# Reading a minibinder's interface with glutamyl-tRNA amidotransferase

The starting design is a helical minibinder of 84 residues that lays its third helix against a bacterial glutamyl-tRNA amidotransferase.

Target sequence: MNESLKDNVSKQIMAAMKAKDKIRLNALRYLKKLFIENDTAKKQQAEIDIVISYAKKMKDSIAMYPEGSDQRRDIEAEVVVLNEFLPQALTTEEVQTMIDEAKAKLENPNMGSLMKELSGPTKGRFEGRELSKMVQEALK

Starting binder: RSRREIQRRLRRELREILRENGVSSRARRRILKSFDREFSQFIREVFTSKERSLEAFLFYFFRKISPYGLVERDYRRLLRVLRQ

Co-folded model of the target and the binder:
């Protein structure tokens, strides 16, 4: 069975409606809308990239609301829902190991070649700015 | 620009977007009333009205009303008003 993120999200929207899970419904309804708009876009993005971007926007908005506010609590809960669709986060130690292995494998390790080698495996699993910082440190 | 001026411009553009998308007069009034209430609440509860803070509010509000048939282009219209 070929189940895309869009199909999975559609199933979870139905379940959230039945369970009256408003947080899950709100988060996933908009995600599905983004997938549908992508289907008709001139230049389409991968579904995982859409989830990563949407989750980042929601996560970034948390700090805009006071701690203890209803809005912040709702946004935090929706981010938890969106994280279910992202690959498991990598620890700093796991990323350092990946950097060390890439350095050993590449004939000519440099900032460009290491970032190229690591970007795929870390996509959506580790913060890009922190990865760049760690790679830079590894090349000193 | 003052917060009241920003609110007025956003509300005007939002009203136009809703009308263009065929949203009923009753639904438009309800949405605009919710916008005013939530905007005021956001301003009272958030320390600063920096552009980024208002962008976060706008994204969250737009997401809630997008089921009325609104699309990414409509969001960009609202965002452009904010950045003027």
């Amino acid at each position: 069975m070929n189940e895309s993120l869009k199909d999975n999200v559609s199933k979870q929207i139905m379940a959230a409606m039945k369970a009256k899970d408003k947080i899950r419904l709100n988060a996933l309804r908009y995600l599905k809308k983004l997938f549908i708009e992508n289907d008709t876009a001139k230049k389409q993005q991968a579904e995982i990239d859409i989830v990563i971007s949407y989750a980042k926007k929601m996560k970034d908005s948390i700090a805009m609301y006071p701690e203890g506010s209803d809005q912040r609590r709702d946004i935090e809960a929706e981010v938890v829902v969106l994280n279910e669709f992202l690959p498991q986060a990598l620890t700093t130690e796991e990323v350092q190991t990946m950097i060390d292995e890439a350095k050993a494998k590449l004939e000519n390790p440099n900032m460009g070649s290491l970032m190229k080698e690591l970007s795929g495996p870390t996509k959506g699993r580790f913060e890009g700015r922190e990865l760049s910082k760690m790679v830079q440190e590894a090349l000193k | 620009r003052s917060r009241r001026e920003i609110q007025r411009r956003l509300r005007r553009e939002l009203r136009e977007i809703l009308r263009e998308n065929g949203v009923s007069s009753r639904a438009r009034r309800r949405i605009l009333k919710s916008f005013d209430r939530e905007f005021s609440q956001f301003i009272r509860e958030v320390f600063t009205s920096k552009e980024r803070s208002l962008e976060a509010f706008l994204f969250y509000f737009f997401r809630k009303i997008s089921p009325y048939g609104l699309v990414e282009r409509d969001y960009r219209r609202l965002l452009r008003v904010l950045r003027q």

On helix 3, binder Phe59 rests against target Tyr30, Tyr54, Lys57 and Met58, while binder Arg63 forms a salt bridge with target Glu78. To one side, helix 2 meets the target loop carrying Tyr65 and Pro66. To the other, binder Glu72 on helix 4 lies near target Glu37.

Every structure and effect on binding here is computed by a predictive model, and none is measured.

## Helix 4 and the opposite flank

How does p.Ser40Gly/p.Glu72Gln, in helices 2 and 4, compare with the starting design?

Prediction: It is a far better predicted binder and becomes the running best. Binder Glu72 holds a negative charge beside target Glu37. Neutral Gln72 instead hydrogen-bonds to target Tyr30, lies against Leu34 and Glu37, and makes a backbone hydrogen bond with the latter. Binder position 40 has no lasting contact in either form, so relief of repulsion and the new bonds are the likely explanation, although the changes are not tested separately.

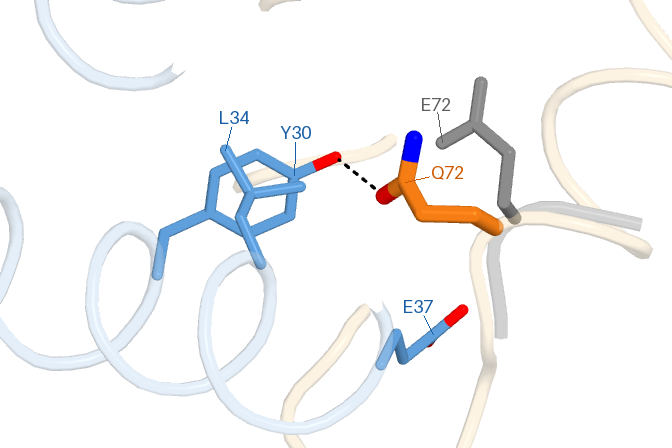
The p.Glu72Gln change, with the old side chain gray, the new one orange, and target Tyr30, Leu34 and Glu37 blue. Each close-up shows one of several predicted models, with close polar atoms joined by dashes; the text follows the consensus of the predictions, so the two can differ.

What follows from p.Val46Ile/p.Ser53Ile, in helix 2 and the loop after it?

Prediction: The mutant ranks worse and is set aside. Binder Val46 and Ser53 both lean on target Met64, whereas Ile46 loses steady contact and Ile53 only grazes it. The backbone hydrogen bond from binder Ala56 to target Ser61 also goes. The larger side chains may fit this flank less well.

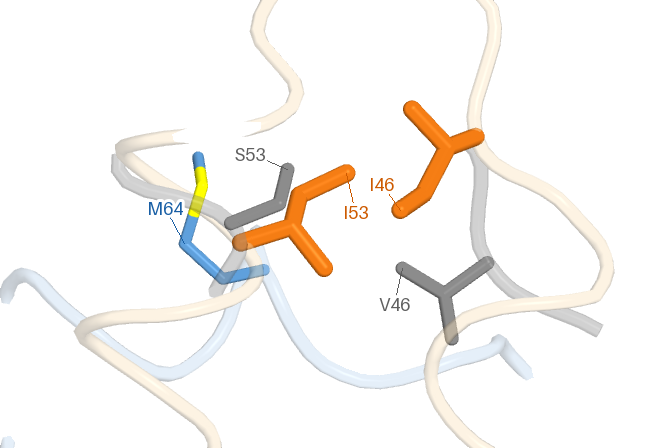
The p.Val46Ile/p.Ser53Ile changes near target Met64, with the old binder laid onto the new pose.

## Helix 3 and its neighbouring loops

How does p.Phe62Arg/p.Arg63Asp, within helix 3, fare?

Prediction: Predicted affinity falls sharply, and the running best stands. There, binder Phe62 and Arg63 both contact target Tyr30, and the arginine also bonds to target Tyr54 and Glu78. The mutant cannot be placed reliably. Losing an aromatic ring and bringing an acid toward target Glu78 are both plausible costs.

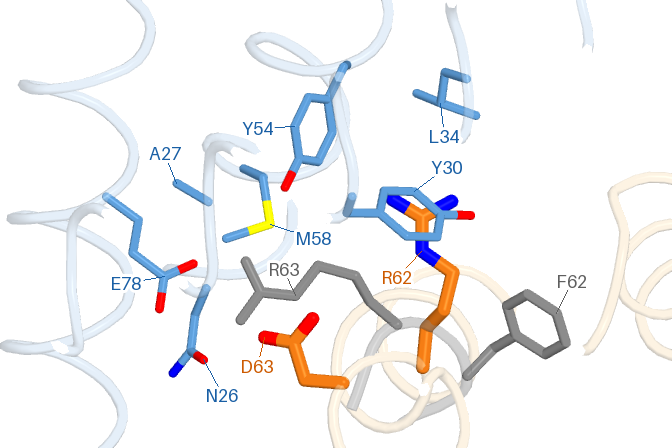
The p.Phe62Arg/p.Arg63Asp mutant laid onto the earlier pose, near target Tyr30, Tyr54, Met58 and Glu78.

What does p.Arg52Glu/p.Pro67Gln do in the loops on either side of helix 3?

Prediction: It gives a poorer predicted binder and is not kept. Binder Glu52 reaches target Met64, where Arg52 has no stable contact. Binder Gln67 hydrogen-bonds to target Arg29, where Pro67 only brushes target Lys33. However, binder Phe42 and Ser53 leave target Met64, and binder Ala56 loses its bond to target Ser61. These losses may outweigh the gains.

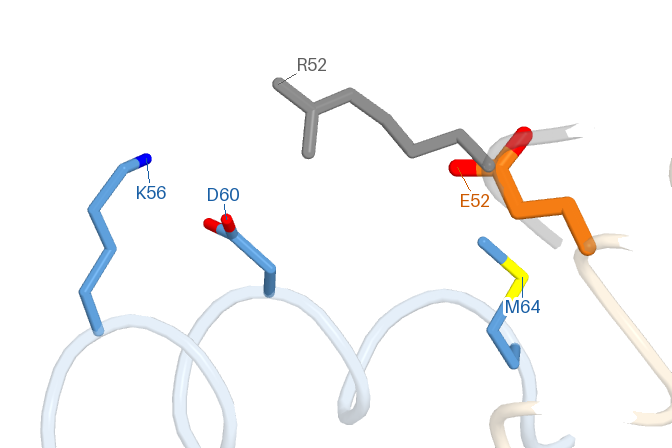
The p.Arg52Glu change beside target Lys56, Asp60 and Met64.

Where does p.Arg63Pro/p.Pro67Gln, in helix 3 and the following loop, rank?

Prediction: It ranks far worse and is dropped. No dependable pose emerges. Proline cannot reproduce binder Arg63's bonds to target Tyr54 and Glu78, and because it lacks a backbone amide hydrogen, it may also distort the central helix. The loop change could contribute too.

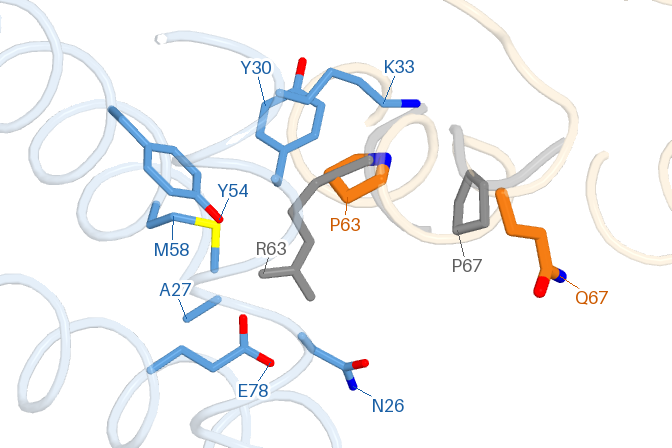
The p.Arg63Pro/p.Pro67Gln mutant laid onto the earlier pose, with target Tyr30, Lys33, Tyr54 and Glu78.

What is the effect of p.Arg63Ile/p.Gln72Tyr, in helices 3 and 4?

Prediction: Predicted affinity falls steeply, so neither change is kept. The mutant's placement is too uncertain for contacts to be read. Isoleucine cannot make binder Arg63's salt bridge, and tyrosine may be too bulky for the site binder Gln72 occupies beside target Tyr30, Leu34 and Glu37.

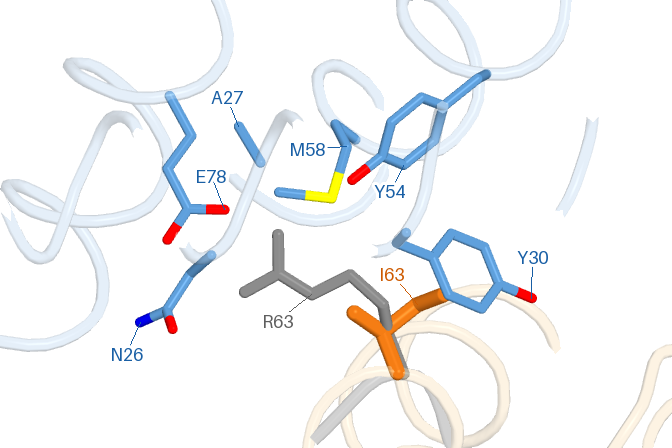
The p.Arg63Ile change laid onto the earlier pose, among target Tyr30, Tyr54, Met58 and Glu78.

How does p.Tyr60Asp/p.Val71Ile, in helix 3 and the loop before helix 4, compare?

Prediction: This is a far poorer predicted binder, and it is discarded. Binder Tyr60 nestles against target Met58, Tyr65 and Ile75. Aspartate gives up that packing and puts a negative charge near target Glu78. Binder position 71 touches target Glu37 with either side chain, which makes the aspartate the likelier cause.

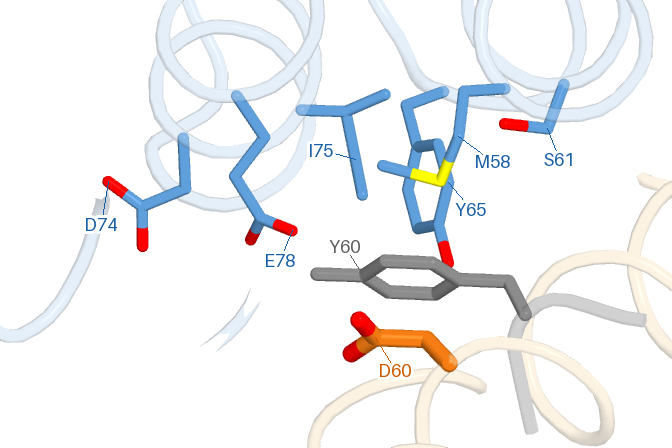
The p.Tyr60Asp change with target Met58, Tyr65, Ile75 and Glu78.

What happens with p.Tyr60Val/p.Arg63Val, both on helix 3?

Prediction: Predicted affinity rises, and the mutant becomes the running best. Binder Val60 keeps contact with target Tyr65 and Ile75, and binder Val63 with target Tyr30 and Met58, although the arginine's hydrogen bond and salt bridge disappear. Those polar links are thus dispensable in this pairing. Compact nonpolar side chains seem to suit this largely hydrophobic surface, but neither valine can be credited alone.

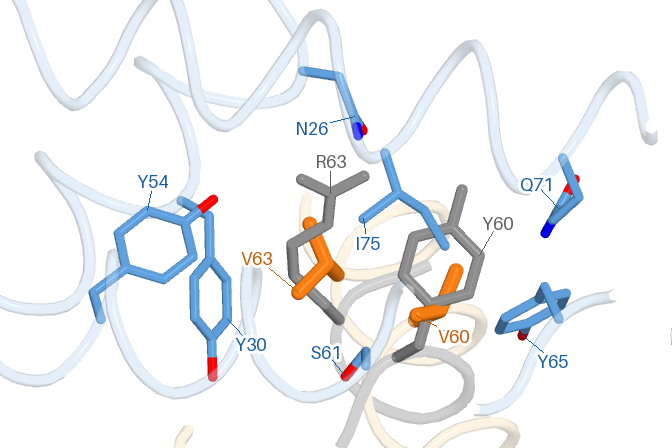
The p.Tyr60Val/p.Arg63Val changes facing target Tyr30, Tyr54, Tyr65 and Ile75.

## The surface around target Tyr30

How does p.Glu38Asn/p.Ser66Trp, in helices 2 and 3, fare?

Prediction: The mutant ranks far worse and goes no further. Binder position 38 only skims target Gln71 either way. Binder Trp66 keeps the serine's contacts with target Tyr30 and Lys33 and adds Arg29, but loses the backbone hydrogen bond to Lys33. Binder Val63 also leaves target Met58, and binder Gln72 leaves target Leu34, suggesting that the large ring displaces nearby parts of the interface.

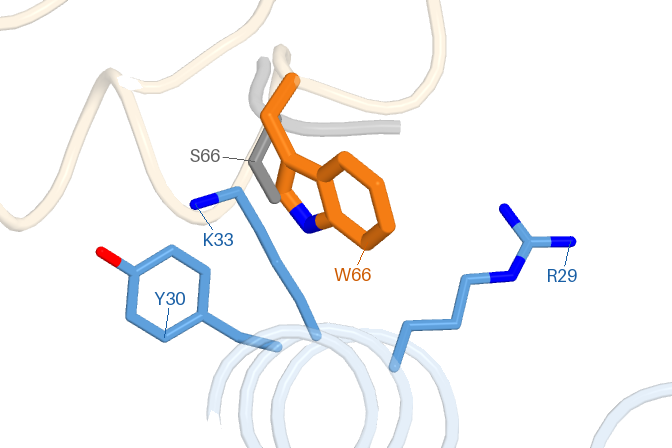
The p.Ser66Trp change beside target Arg29, Tyr30 and Lys33.

What comes of p.Phe59Leu/p.Gln72Lys, in helices 3 and 4?

Prediction: A much poorer predicted binder results, leaving the running best in place. There is no trustworthy pose to inspect. Leucine may underfill the space binder Phe59 occupies among target Tyr30, Tyr54, Lys57 and Met58. Lysine might seem a natural partner for target Glu37, but it lacks the hydrogen-bonding amide of binder Gln72. Either change could be responsible.

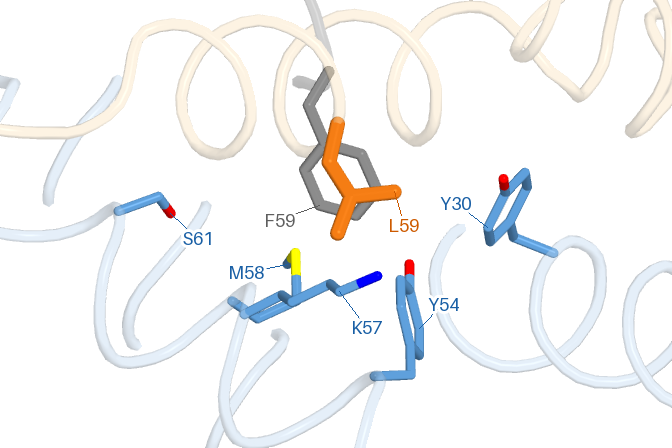
The p.Phe59Leu change among target Tyr30, Tyr54, Lys57 and Met58.

Where does p.Val63Met/p.Gln72Ile, on the same helices, rank?

Prediction: It ranks far worse and is not carried forward. Its position on the target is unresolved. Methionine is longer and more flexible than binder Val63, which sits against target Tyr30 and Met58. Isoleucine cannot replace the side-chain hydrogen bond from binder Gln72 to target Tyr30. Both differences may matter.

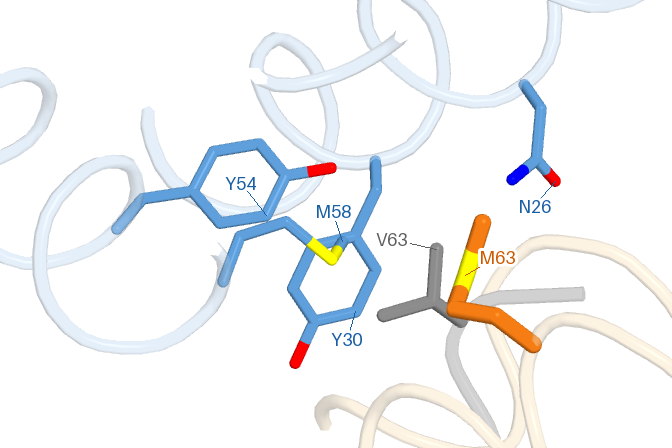
The p.Val63Met change laid onto the earlier pose, with target Asn26, Tyr30, Tyr54 and Met58.

## From target Met64 across the central face

What does p.Glu16Arg/p.Phe42Leu do in helices 1 and 2?

Prediction: Predicted affinity falls, and the running best is unchanged. Binder position 16 makes no persistent target contact with either charge. Binder Phe42 lies against target Tyr65, whereas Leu42 merely grazes target Met64, so lost aromatic packing is a reasonable explanation.

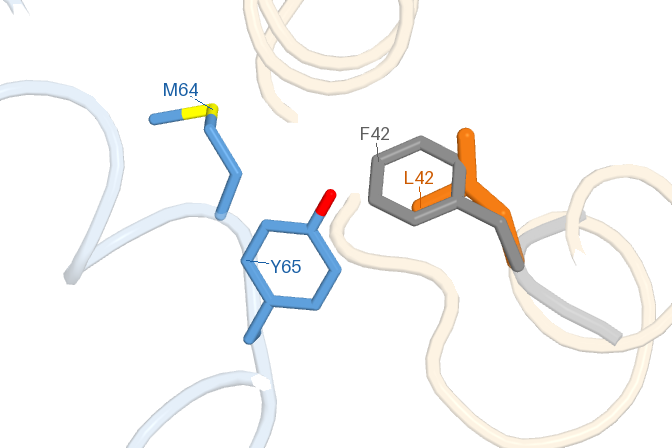
The p.Phe42Leu change near target Met64 and Tyr65.

How does p.Val63Arg/p.Gln72Glu, which restores starting residues in helices 3 and 4, compare?

Prediction: It is a far poorer predicted binder and is set aside. Binder Arg63 regains its salt bridge with target Glu78, but binder Glu72 holds none of the glutamine's contacts with target Tyr30, Leu34 and Glu37. Binder Ser66 also loses its backbone bond to target Lys33. Since an earlier running best accommodates the arginine, suspicion falls mainly on the glutamate.

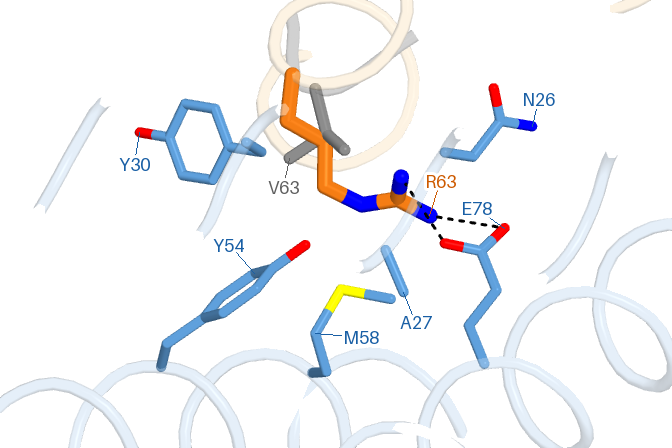
The p.Val63Arg change with target Tyr30, Tyr54, Met58 and Glu78.

What follows from p.Glu45Phe/p.Phe57Trp, in helices 2 and 3?

Prediction: The mutant ranks better and takes over as the running best. Binder Glu45 contacts only target Pro66, while phenylalanine spreads across target Met64, Tyr65 and Pro66. Binder Trp57 settles against target Tyr65, which the smaller ring hardly reaches. The backbone bond from binder Ala56 to target Ser61 also returns. Broader nonpolar coverage of this loop probably helps, though each change's share is unknown.

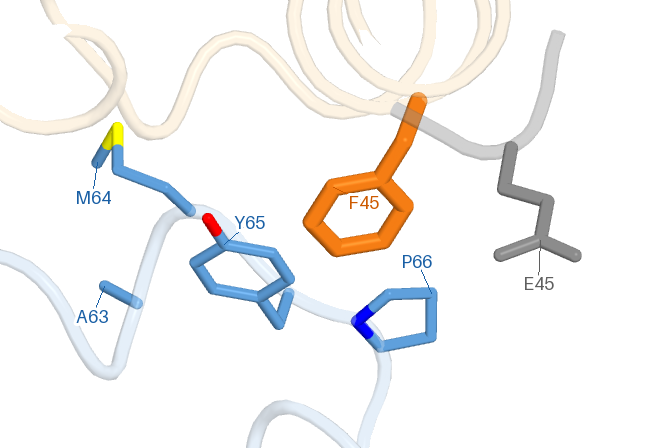
The p.Glu45Phe change beside target Ala63, Met64, Tyr65 and Pro66.

What is the effect of p.Asn21Asp/p.Ser53Ala, in helix 1 and the loop before helix 3?

Prediction: Predicted affinity falls a long way, and both changes are dropped. Binder position 21 has no steady target contact before or after, and binder Ala53 meets target Met64 more fully than the serine does. These local contacts do not explain the fall. Elsewhere, binder Phe42 and Phe45 lose target Met64, and the latter also loses target Tyr65, so the cost may be indirect.

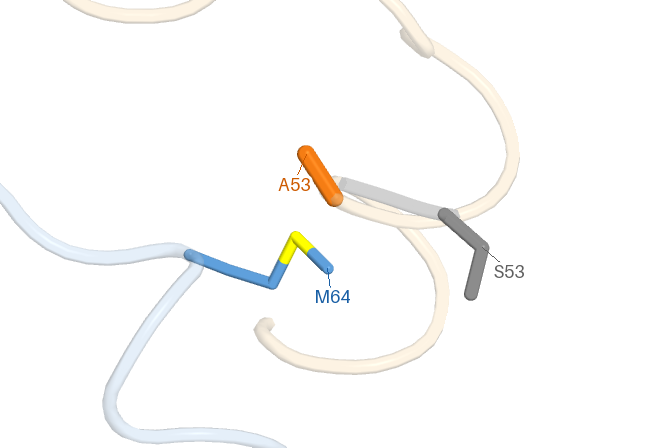
The p.Ser53Ala change next to target Met64.

How does p.Val46Lys/p.Ser66Ala, in helices 2 and 3, fare?

Prediction: It ranks far worse, so the running best stays. The binder adopts a different pose. Its Lys46 lacks the valine's contact with target Met64, and its Ala66 makes a backbone hydrogen bond to target Lys57 in place of the serine's contacts with target Tyr30 and Lys33. A charge at a nonpolar contact, the loss of a hydroxyl, or both may unsettle the earlier arrangement.

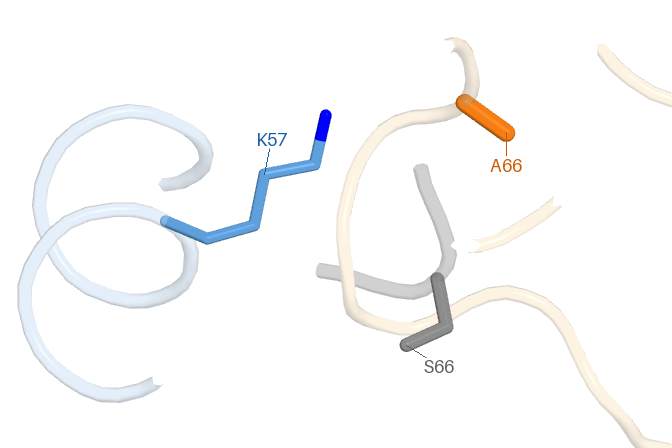
The p.Ser66Ala change with target Lys57, the old binder laid onto the new pose.

## The whole interface

The best design overall carries p.Ser40Gly/p.Glu45Phe/p.Phe57Trp/p.Tyr60Val/p.Arg63Val/p.Glu72Gln. It is a far better predicted binder than the start, and its interface is modelled with confidence.

Final binder: RSRREIQRRLRRELREILRENGVSSRARRRILKSFDREFGQFIRFVFTSKERSLEAWLFVFFVKISPYGLVQRDYRRLLRVLRQ

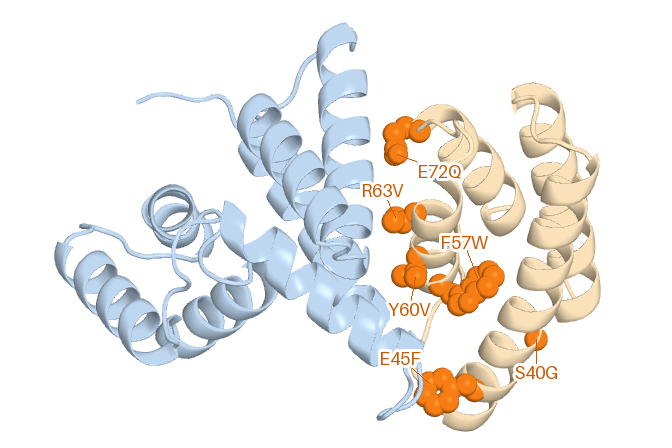
The final complex, with the target pale blue, the binder pale orange, and side chains that differ from the start as orange spheres.

The predictions favor a largely nonpolar helix 3. Aromatic binder Phe59 and Phe62 and compact Val63 gather around target Tyr30, while binder Val60 meets target Tyr65 and Ile75. Small binder residues Ala56 and Ser66 sit close enough for backbone hydrogen bonds to target Ser61 and Lys33, respectively.

On one flank, the predictions favor a neutral amide, binder Gln72, beside target Tyr30 and Glu37. Every mutant that replaces it ranks far worse, though always alongside another change. On the other flank, they favor hydrophobic cover for target Met64, Tyr65 and Pro66, supplied by binder Phe42, Phe45, Val46 and Trp57.

Because the changes come in pairs, what to avoid remains an inference. The predictions argue against acids at binder positions 60, 63 and 72, which face the target's glutamates, and against proline within helix 3. They also disfavor bulk at binder position 66, leucine in place of the rings at 42 and 59, and replacements for binder Val46 or Ser53 that disturb the packing around target Met64.